# A minibinder for a Sporichthya hemerythrin domain-containing protein

The target was a hemerythrin domain-containing protein from Sporichthya.

Target sequence: MNSARQPADDLVDITDLILTEHDAFRRGFAALDKVLGPDVEPSQHARRLSEVWLPLAAHLERHAAAEEEVVFPALLRFGNNAEHETLDAVGDHNDIRDAVREAAQHPAGSPDWWKAVDRARAENSHHMTEEEDEALPDLRRHTTREQRLEIGLAFLSAMARLRDRPPTGNTDPREFLARHRQRGSAEPLRRS

Starting binder: SEPKKEAAEFLKEIEKLFKSKGASSAELYEILLAIAEKIEDKYPDDAKKILRSVFKLIIKLLR

Computed backbone of the complex, before any changes:
């Protein structure tokens, strides 16, 4: 009996990669709440907030795009009755993108900026909880370890390709589903 | 070849992290992502194949 799960395998399993991403988002929003200490001059508030928020916002967008490219198609291929969950998840991503875009319309630290940032936090927290409670267990239950390692590899590759790319726009959830139903994610179903 | 040399350099970075002790999952993830980014930048047409080979080596090293 010498088959033991190795830490490196956990690092590339898609379900563990997503949980690591979720932890990073939770820590990122917590750091944002703490960036303005009592010694920070008011003239520095917008800069300090932007230094934390802009990478976090870009990460939210990059993560959503990579999940749509890799994770949701895998869920649709392997998961049980995943079509409804995928429609909801794409909708959640659009809500997060909308909040990120709204924050960009306001000076960092202003009340309207905080309202948009707090909406992004709430929408992302809701989305993460649904994945942790439903989609990730469903994917884990209906895939082999080797399949999850391949999905994880694809996710890391997508994240790498999406570095420094412009934010993607909202995707119609029904159009997303039609593109990816039962034919695989590599073949487009629609033309724009 | 350059992809094999790049893989060996990345394995040195992973080994350094394990020697530092206490590296978190987040720190190791950041290194894996940085490896993927470098490979995508240098070898975009072969990145998935190269990453698969690199990950196989990392798994063997850590066992």
């Amino acid at each position: 009996m010498n088959s033991a799960r190795q830490p490196a395998d956990d690092l590339v399993d898609i379900t563990d990669l997503i949980l690591t991403e979720h932890d990073a988002f939770r820590r990122g929003f917590a750091a944002l709440d703490k960036v303005l200490g009592p010694d920070v001059e008011p003239s520095q508030h917008a800069r300090r907030l932007s230094e934390v928020w802009l990478p976090l916002a870009a990460h939210l967008e990059r993560h959503a795009a990579a999940e749509e490219e890799v994770v949701f198609p895998a869920l649709l291929r392997f998961g049980n009755n995943a079509e409804h969950e995928t429609l909801d998840a794409v909708g959640d991503h659009n809500d997060i993108r909308d909040a990120v875009r709204e924050a960009a319309q306001h000076p960092a630290g202003s009340p309207d900026w905080w309202k948009a940032v707090d909406r992004a936090r709430a929408e992302n927290s809701h989305h993460m909880t649904e994945e942790e409670d439903e989609a990730l267990p469903d994917l884990r239950r209906h895939t082999t370890r080797e399949q999850r390692l391949e999905i994880g590899l694809a996710f890391l590759s997508a994240m790498a390709r999406l570095r420094d790319r412009p934010p993607t726009g909202n995707t119609d959830p029904r159009e997303f589903l039609a593109r990816h139903r039962q034919r695989g994610s590599a073949e487009p179903l629609r033309r724009s | 070849s350059e992809p094999k040399k790049e893989a060996a350099e990345f394995l040195k970075e992973i080994e350094k992290l394990f020697k530092s002790k206490g590296a978190s999952s987040a720190e190791l993830y950041e290194i894996l992502l940085a490896i993927a980014e470098k490979i995508e930048d240098k070898y975009p047409d072969d990145a998935k194949k190269i990453l698969r080979s690199v990950f196989k080596l990392i798994i063997k090293l850590l066992r």

All structures and binding outcomes here were computed, and none was measured in an assay.

## Helix 2 and the target's charged residues

The first mutant put valine in place of the binder's Tyr29 and asparagine in place of Asp41. Tyr29 had lain against target Leu17, Thr20 and Leu156 and hydrogen-bonded to Glu21, while Asp41 paired with target Arg163. Under these swaps, predicted binding was far worse, and the starting design remained the running best. No reliable pose emerged, so the lost ring, the lost charge or both may have been responsible.

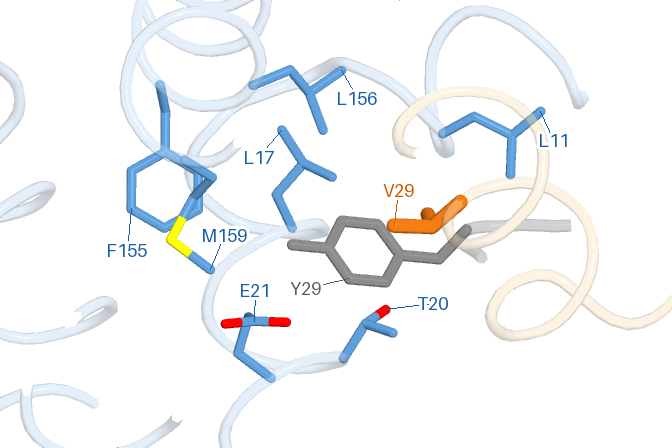
Valine in place of Tyr29 near target Leu17, Thr20 and Glu21, with the old side chain gray, the new one orange and target residues blue. In every panel, a dashed line is a polar contact in that particular model; only those that persist from model to model count as bonds in the text.

Next came glutamine in place of Glu37 and tryptophan in place of Glu40. Glu37 had formed salt bridges with target Arg62 and Arg163, and Glu40 a hydrogen bond with target Ser157. Placed in the running best, the pair shifted computed binding very unfavorably. The binder could not be placed with confidence, perhaps because the arginines lost a partner or the indole crowded the interface.

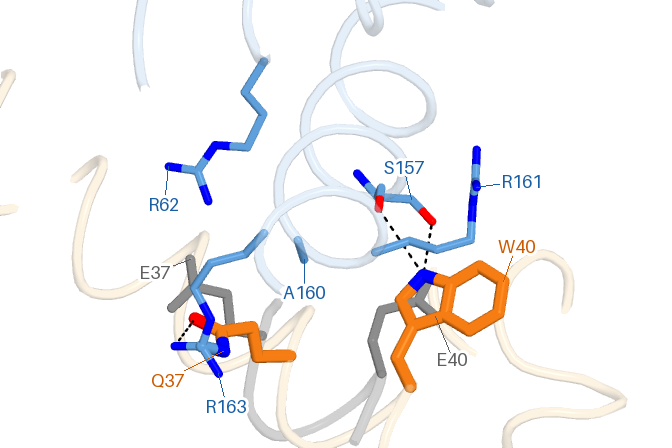
Glutamine in place of Glu37 and tryptophan in place of Glu40, with target Arg62, Ser157 and Arg163.

Histidine in place of Glu37 came with proline in place of Lys48, which had grazed target Leu153 and Ala154. The binder was predicted to hold the target far less firmly, and its position was uncertain. The acid was gone again, though proline could also have disrupted helix 3.

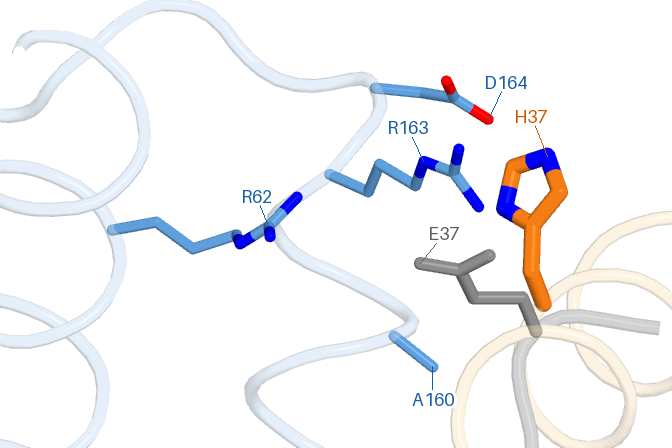
Histidine in place of Glu37, with target Arg62 and Arg163.

## Helix 3 and the surface around target Leu153

Arginine in place of Ala36 accompanied tyrosine in place of Arg52. Ala36 had lightly touched target Leu156 and Ala160, while Arg52 paired with target Glu150 and rested on Leu153. These swaps likely made a much looser binder than the running best. No dependable complex was found; crowding at 36 and a lost salt bridge at 52 were both plausible causes.

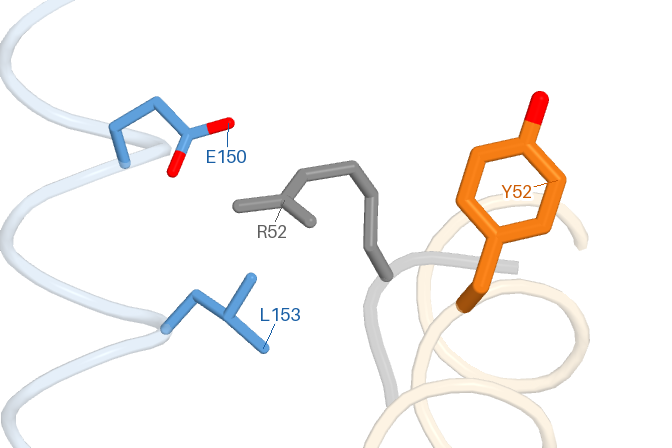
Tyrosine in place of Arg52, laid onto the earlier pose beside target Glu150 and Leu153.

Another mutant had lysine in place of Ser25 and phenylalanine in place of Leu51. The serine had brushed target Leu11 and Thr20, and the leucine had met target Leu153 and Ser157. This variant performed better in the prediction and became the running best. Lys25 reached target Leu11, Phe51 covered target Leu153 and Leu156, and the binder's Leu32 and Leu33 joined it on Leu156. The larger ring probably filled out this hydrophobic cluster.

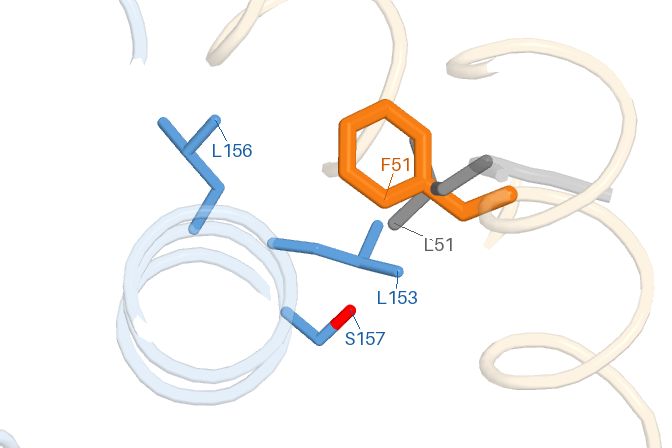
Phenylalanine in place of Leu51, with target Leu153, Leu156 and Ser157.

Glutamine in place of Glu40 was then paired with valine in place of Phe55. Glu40 now lay against target Ala160 and Arg161, and Phe55 against target Val12 and Leu153. Predicted binding went up, and both swaps were carried forward. The new residues kept those partners, while binder Phe18 reached target Pro7 and binder Lys56 paired with target Glu150. Less bulk at 55 may have let the helices settle, but neither swap was tested alone.

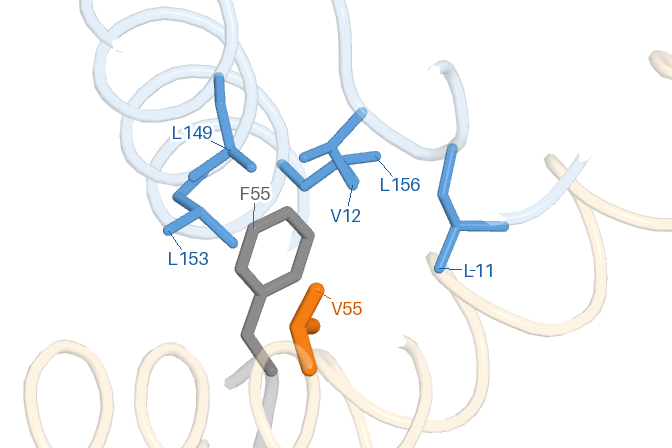
Valine in place of Phe55, with target Val12 and Leu153.

Aspartate in place of Glu27 and leucine in place of Ala47 changed two residues with no steady hold on the target. Under these swaps, modelled binding was essentially unaffected, and neither was kept. Leu47 reached target Ser157, but the recently gained Phe18 and Lys56 contacts disappeared, possibly offsetting it.

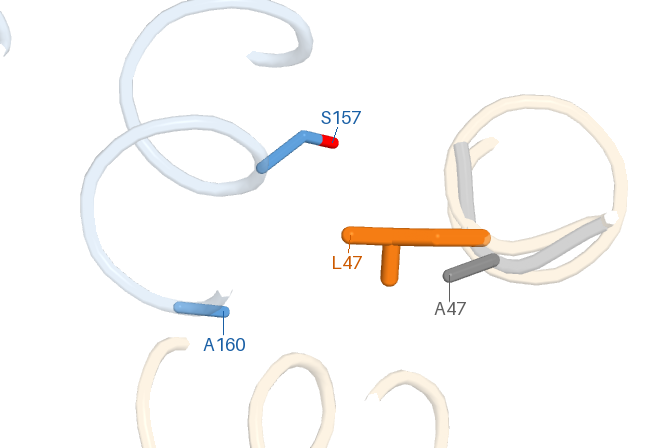
Leucine in place of Ala47, with target Ser157 and Ala160.

## Along the target's N-terminal stretch

The next mutant had glutamine in place of Leu32 and isoleucine in place of Arg63. Leu32 had spanned target Leu11 and Leu156, and the terminal Arg63 had paired with target Asp9. In the running best, these swaps shifted predicted binding sharply for the worse. There was no trustworthy pose to inspect, but a polar amide among leucines or the missing charge could each have been costly.

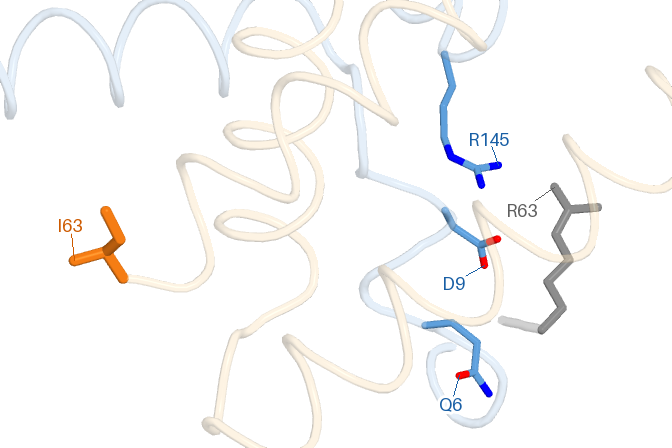
Isoleucine in place of Arg63, laid onto the earlier pose near target Gln6, Asp9 and Arg145.

Arginine in place of Glu2, which had no steady target partner, came with serine in place of Lys25, by then salt-bridged to target Asp16. The modelled binder held the target about as firmly, and the running best stood. Ser25 only skimmed target Thr20, which suggested that the salt bridge was dispensable.

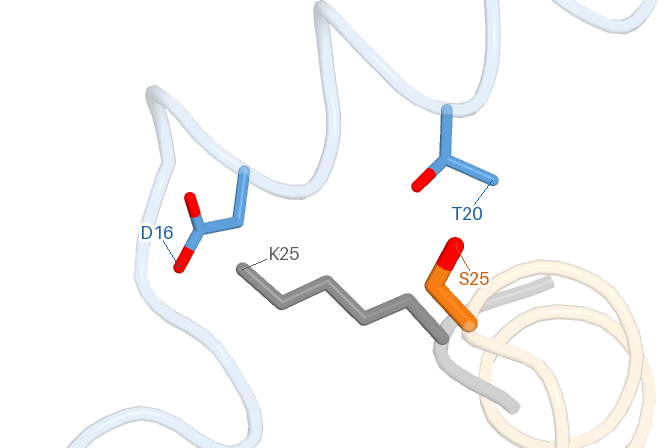
Serine in place of Lys25, with target Asp16 and Thr20.

Tyrosine in place of Phe18, which had touched target Pro7, was combined with methionine in place of Tyr29, still hydrogen-bonded to target Glu21. The binder was predicted to be neither appreciably tighter nor looser, and the swaps were dropped. Tyr18 hydrogen-bonded to the backbone of target Gln6 and Ala8. Met29 lost the hydrogen bond but kept tyrosine's packing partners. Given the earlier valine mutant, reach may have mattered more here than the hydroxyl, although Tyr18 could have compensated.

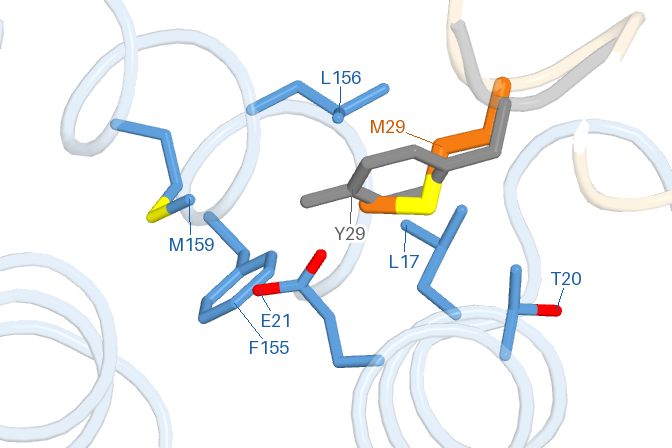
Methionine in place of Tyr29, with target Leu17, Thr20, Glu21 and Leu156.

## The start of helix 1

Isoleucine in place of Pro3 was a lone swap at a position with no steady target contact. This variant was computed to perform better and became the running best. Ile3 made no steady contact either, so the contacts did not explain the gain.

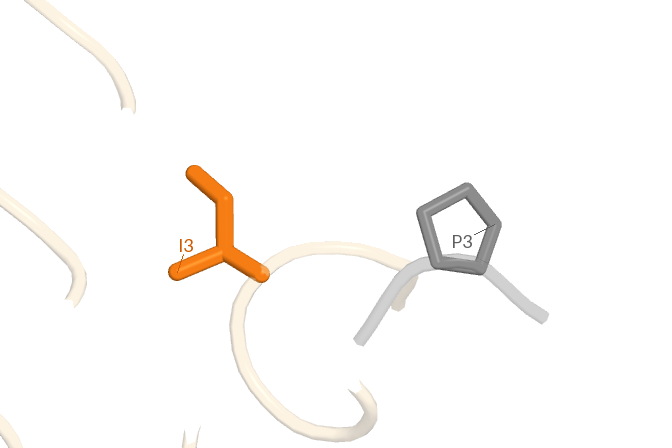
Isoleucine in place of Pro3, with the old binder laid onto the new pose and no target residue near enough to draw.

## The hydrophobic center and its borders

Leucine in place of Phe51 removed the ring from target Leu153 and Leu156. Predicted binding went down, so phenylalanine stayed. Leucine still touched both residues, but binder Leu32 lost its contacts with target Val12 and Leu156. This single reversal isolated a benefit of Phe51, which probably supported the packing around it.

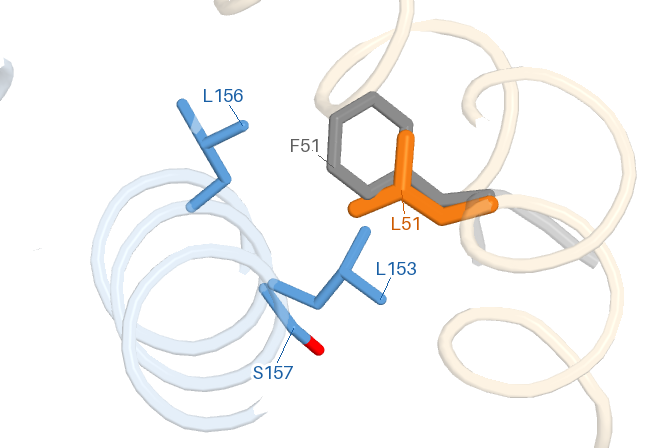
Leucine in place of Phe51, with target Leu153, Leu156 and Ser157.

Tyrosine in place of Leu28 came with methionine in place of Ile59. Both old residues had touched target Leu11, and Ile59 also met target Ala8 and Leu149. Under these swaps, computed binding was worse. Tyr28 kept its partner, but Met59 made only glancing contacts, hinting that the branched isoleucine fitted better.

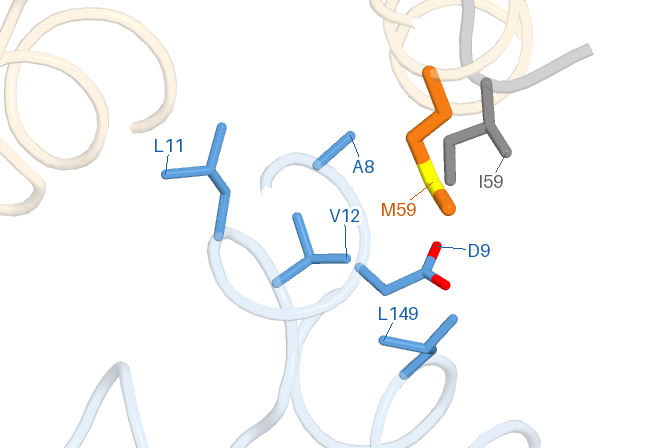
Methionine in place of Ile59, with target Ala8, Leu11 and Leu149.

Tyrosine in place of Glu37, the partner of target Arg62 and Arg163, was joined by tyrosine in place of Leu62, which had rested on target Ala8. Together they shifted modelled binding very unfavorably and left no convincing pose. As with glutamine and histidine at 37, the lost charge was a likely cause, though a second swap again prevented a firm assignment.

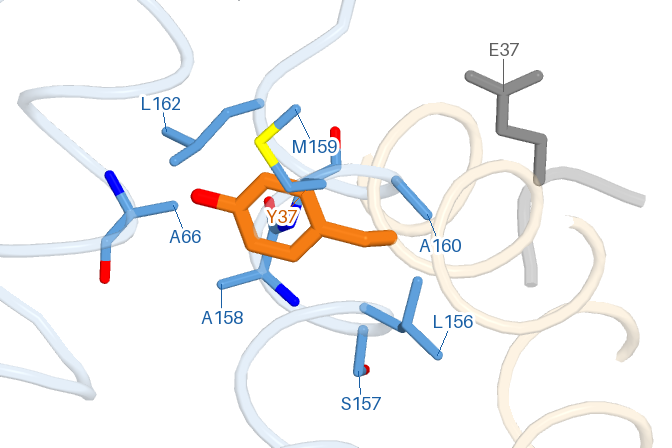
Tyrosine in place of Glu37, laid onto the earlier pose near target Leu156, Met159 and Ala160.

Arginine in place of Leu33 and methionine in place of Phe51 altered two residues seated on target Leu156. With them, the binder was expected to hold the target far less firmly. Arg33 found a salt bridge with target Glu21, but both positions let go of Leu156, and binder Lys56 lost its bridges to target Glu146 and Glu150. The new ion pair apparently could not repay those losses.

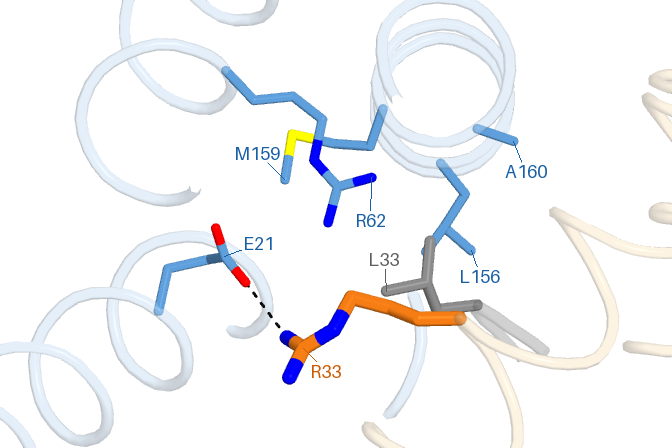
Arginine in place of Leu33, with target Glu21, Arg62 and Leu156.

Threonine in place of Leu28 and glycine in place of Leu33 trimmed side chains lying on target Leu11 and Leu156, respectively. The binder was predicted to be about as tight as the running best, which was retained. Thr28 still met Leu11, whereas Gly33 hardly reached the target. The pose had changed, which may explain how the loss of bulk was tolerated.

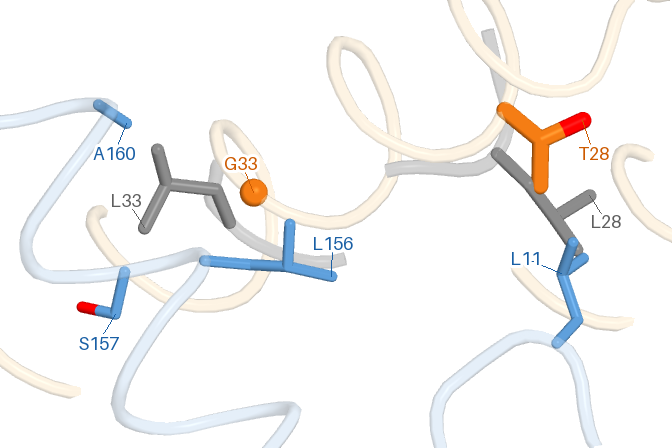
Threonine in place of Leu28 and glycine in place of Leu33 near target Leu11 and Leu156, with the old binder laid onto the new pose.

Glutamate went in place of both Lys25, the partner of target Asp16, and Ile58, which had grazed target Leu11. This variant performed worse than the running best in the prediction. In an altered pose, Glu25 had no steady partner and Glu58 lay on target Thr20, close to Glu21. Repulsion from the target's acids was a plausible reason.

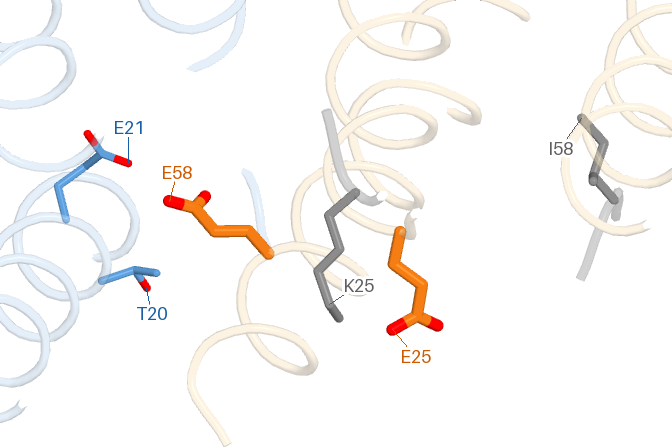
Glutamate in place of Lys25 and Ile58, with target Thr20 and Glu21 and the old binder laid onto the new pose.

## What this target wants from a binder

The best design overall carried Ile3, Lys25, Gln40, Phe51 and Val55. It was predicted to bind far better than the starting design, with a confidently modelled interface.

Final binder: SEIKKEAAEFLKEIEKLFKSKGASKAELYEILLAIAEKIQDKYPDDAKKIFRSVVKLIIKLLR

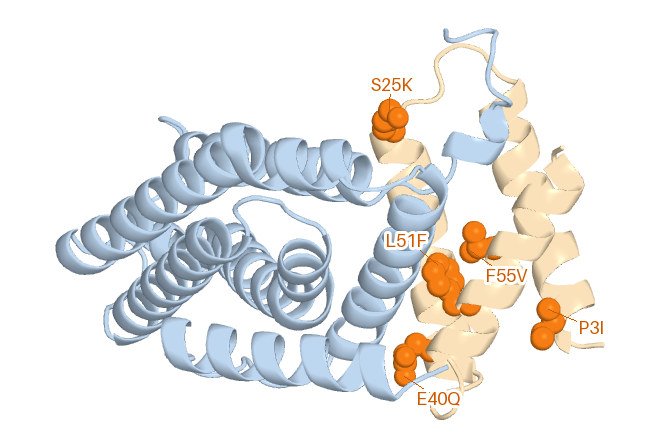
The final complex, with the target pale blue, the binder pale orange and side chains that differ from the start as orange spheres.

The predictions favored a hydrophobic face over target Leu11, Val12, Leu153 and Leu156. On the binder, the clearest preference was phenylalanine over leucine at 51. Paired swaps also pointed to leucine at 32, isoleucine at 59, a long side chain such as tyrosine or methionine at 29, and valine at 55 together with glutamine at 40. Isoleucine at 3 helped without any steady contact.

Around that face, the predictions favored complementary charges: binder Glu37 and Asp41 toward the target's Arg62 and Arg163 patch, binder Arg52 and Lys56 toward its Glu146 and Glu150 patch, and binder Arg63 toward its Asp9. None of these was tested alone. With the same caution, the changes to avoid were removing the acid at 37, putting glutamine at 32 or arginine at 33 or 36, introducing proline into helix 3, and bringing acids near target Asp16 and Glu21.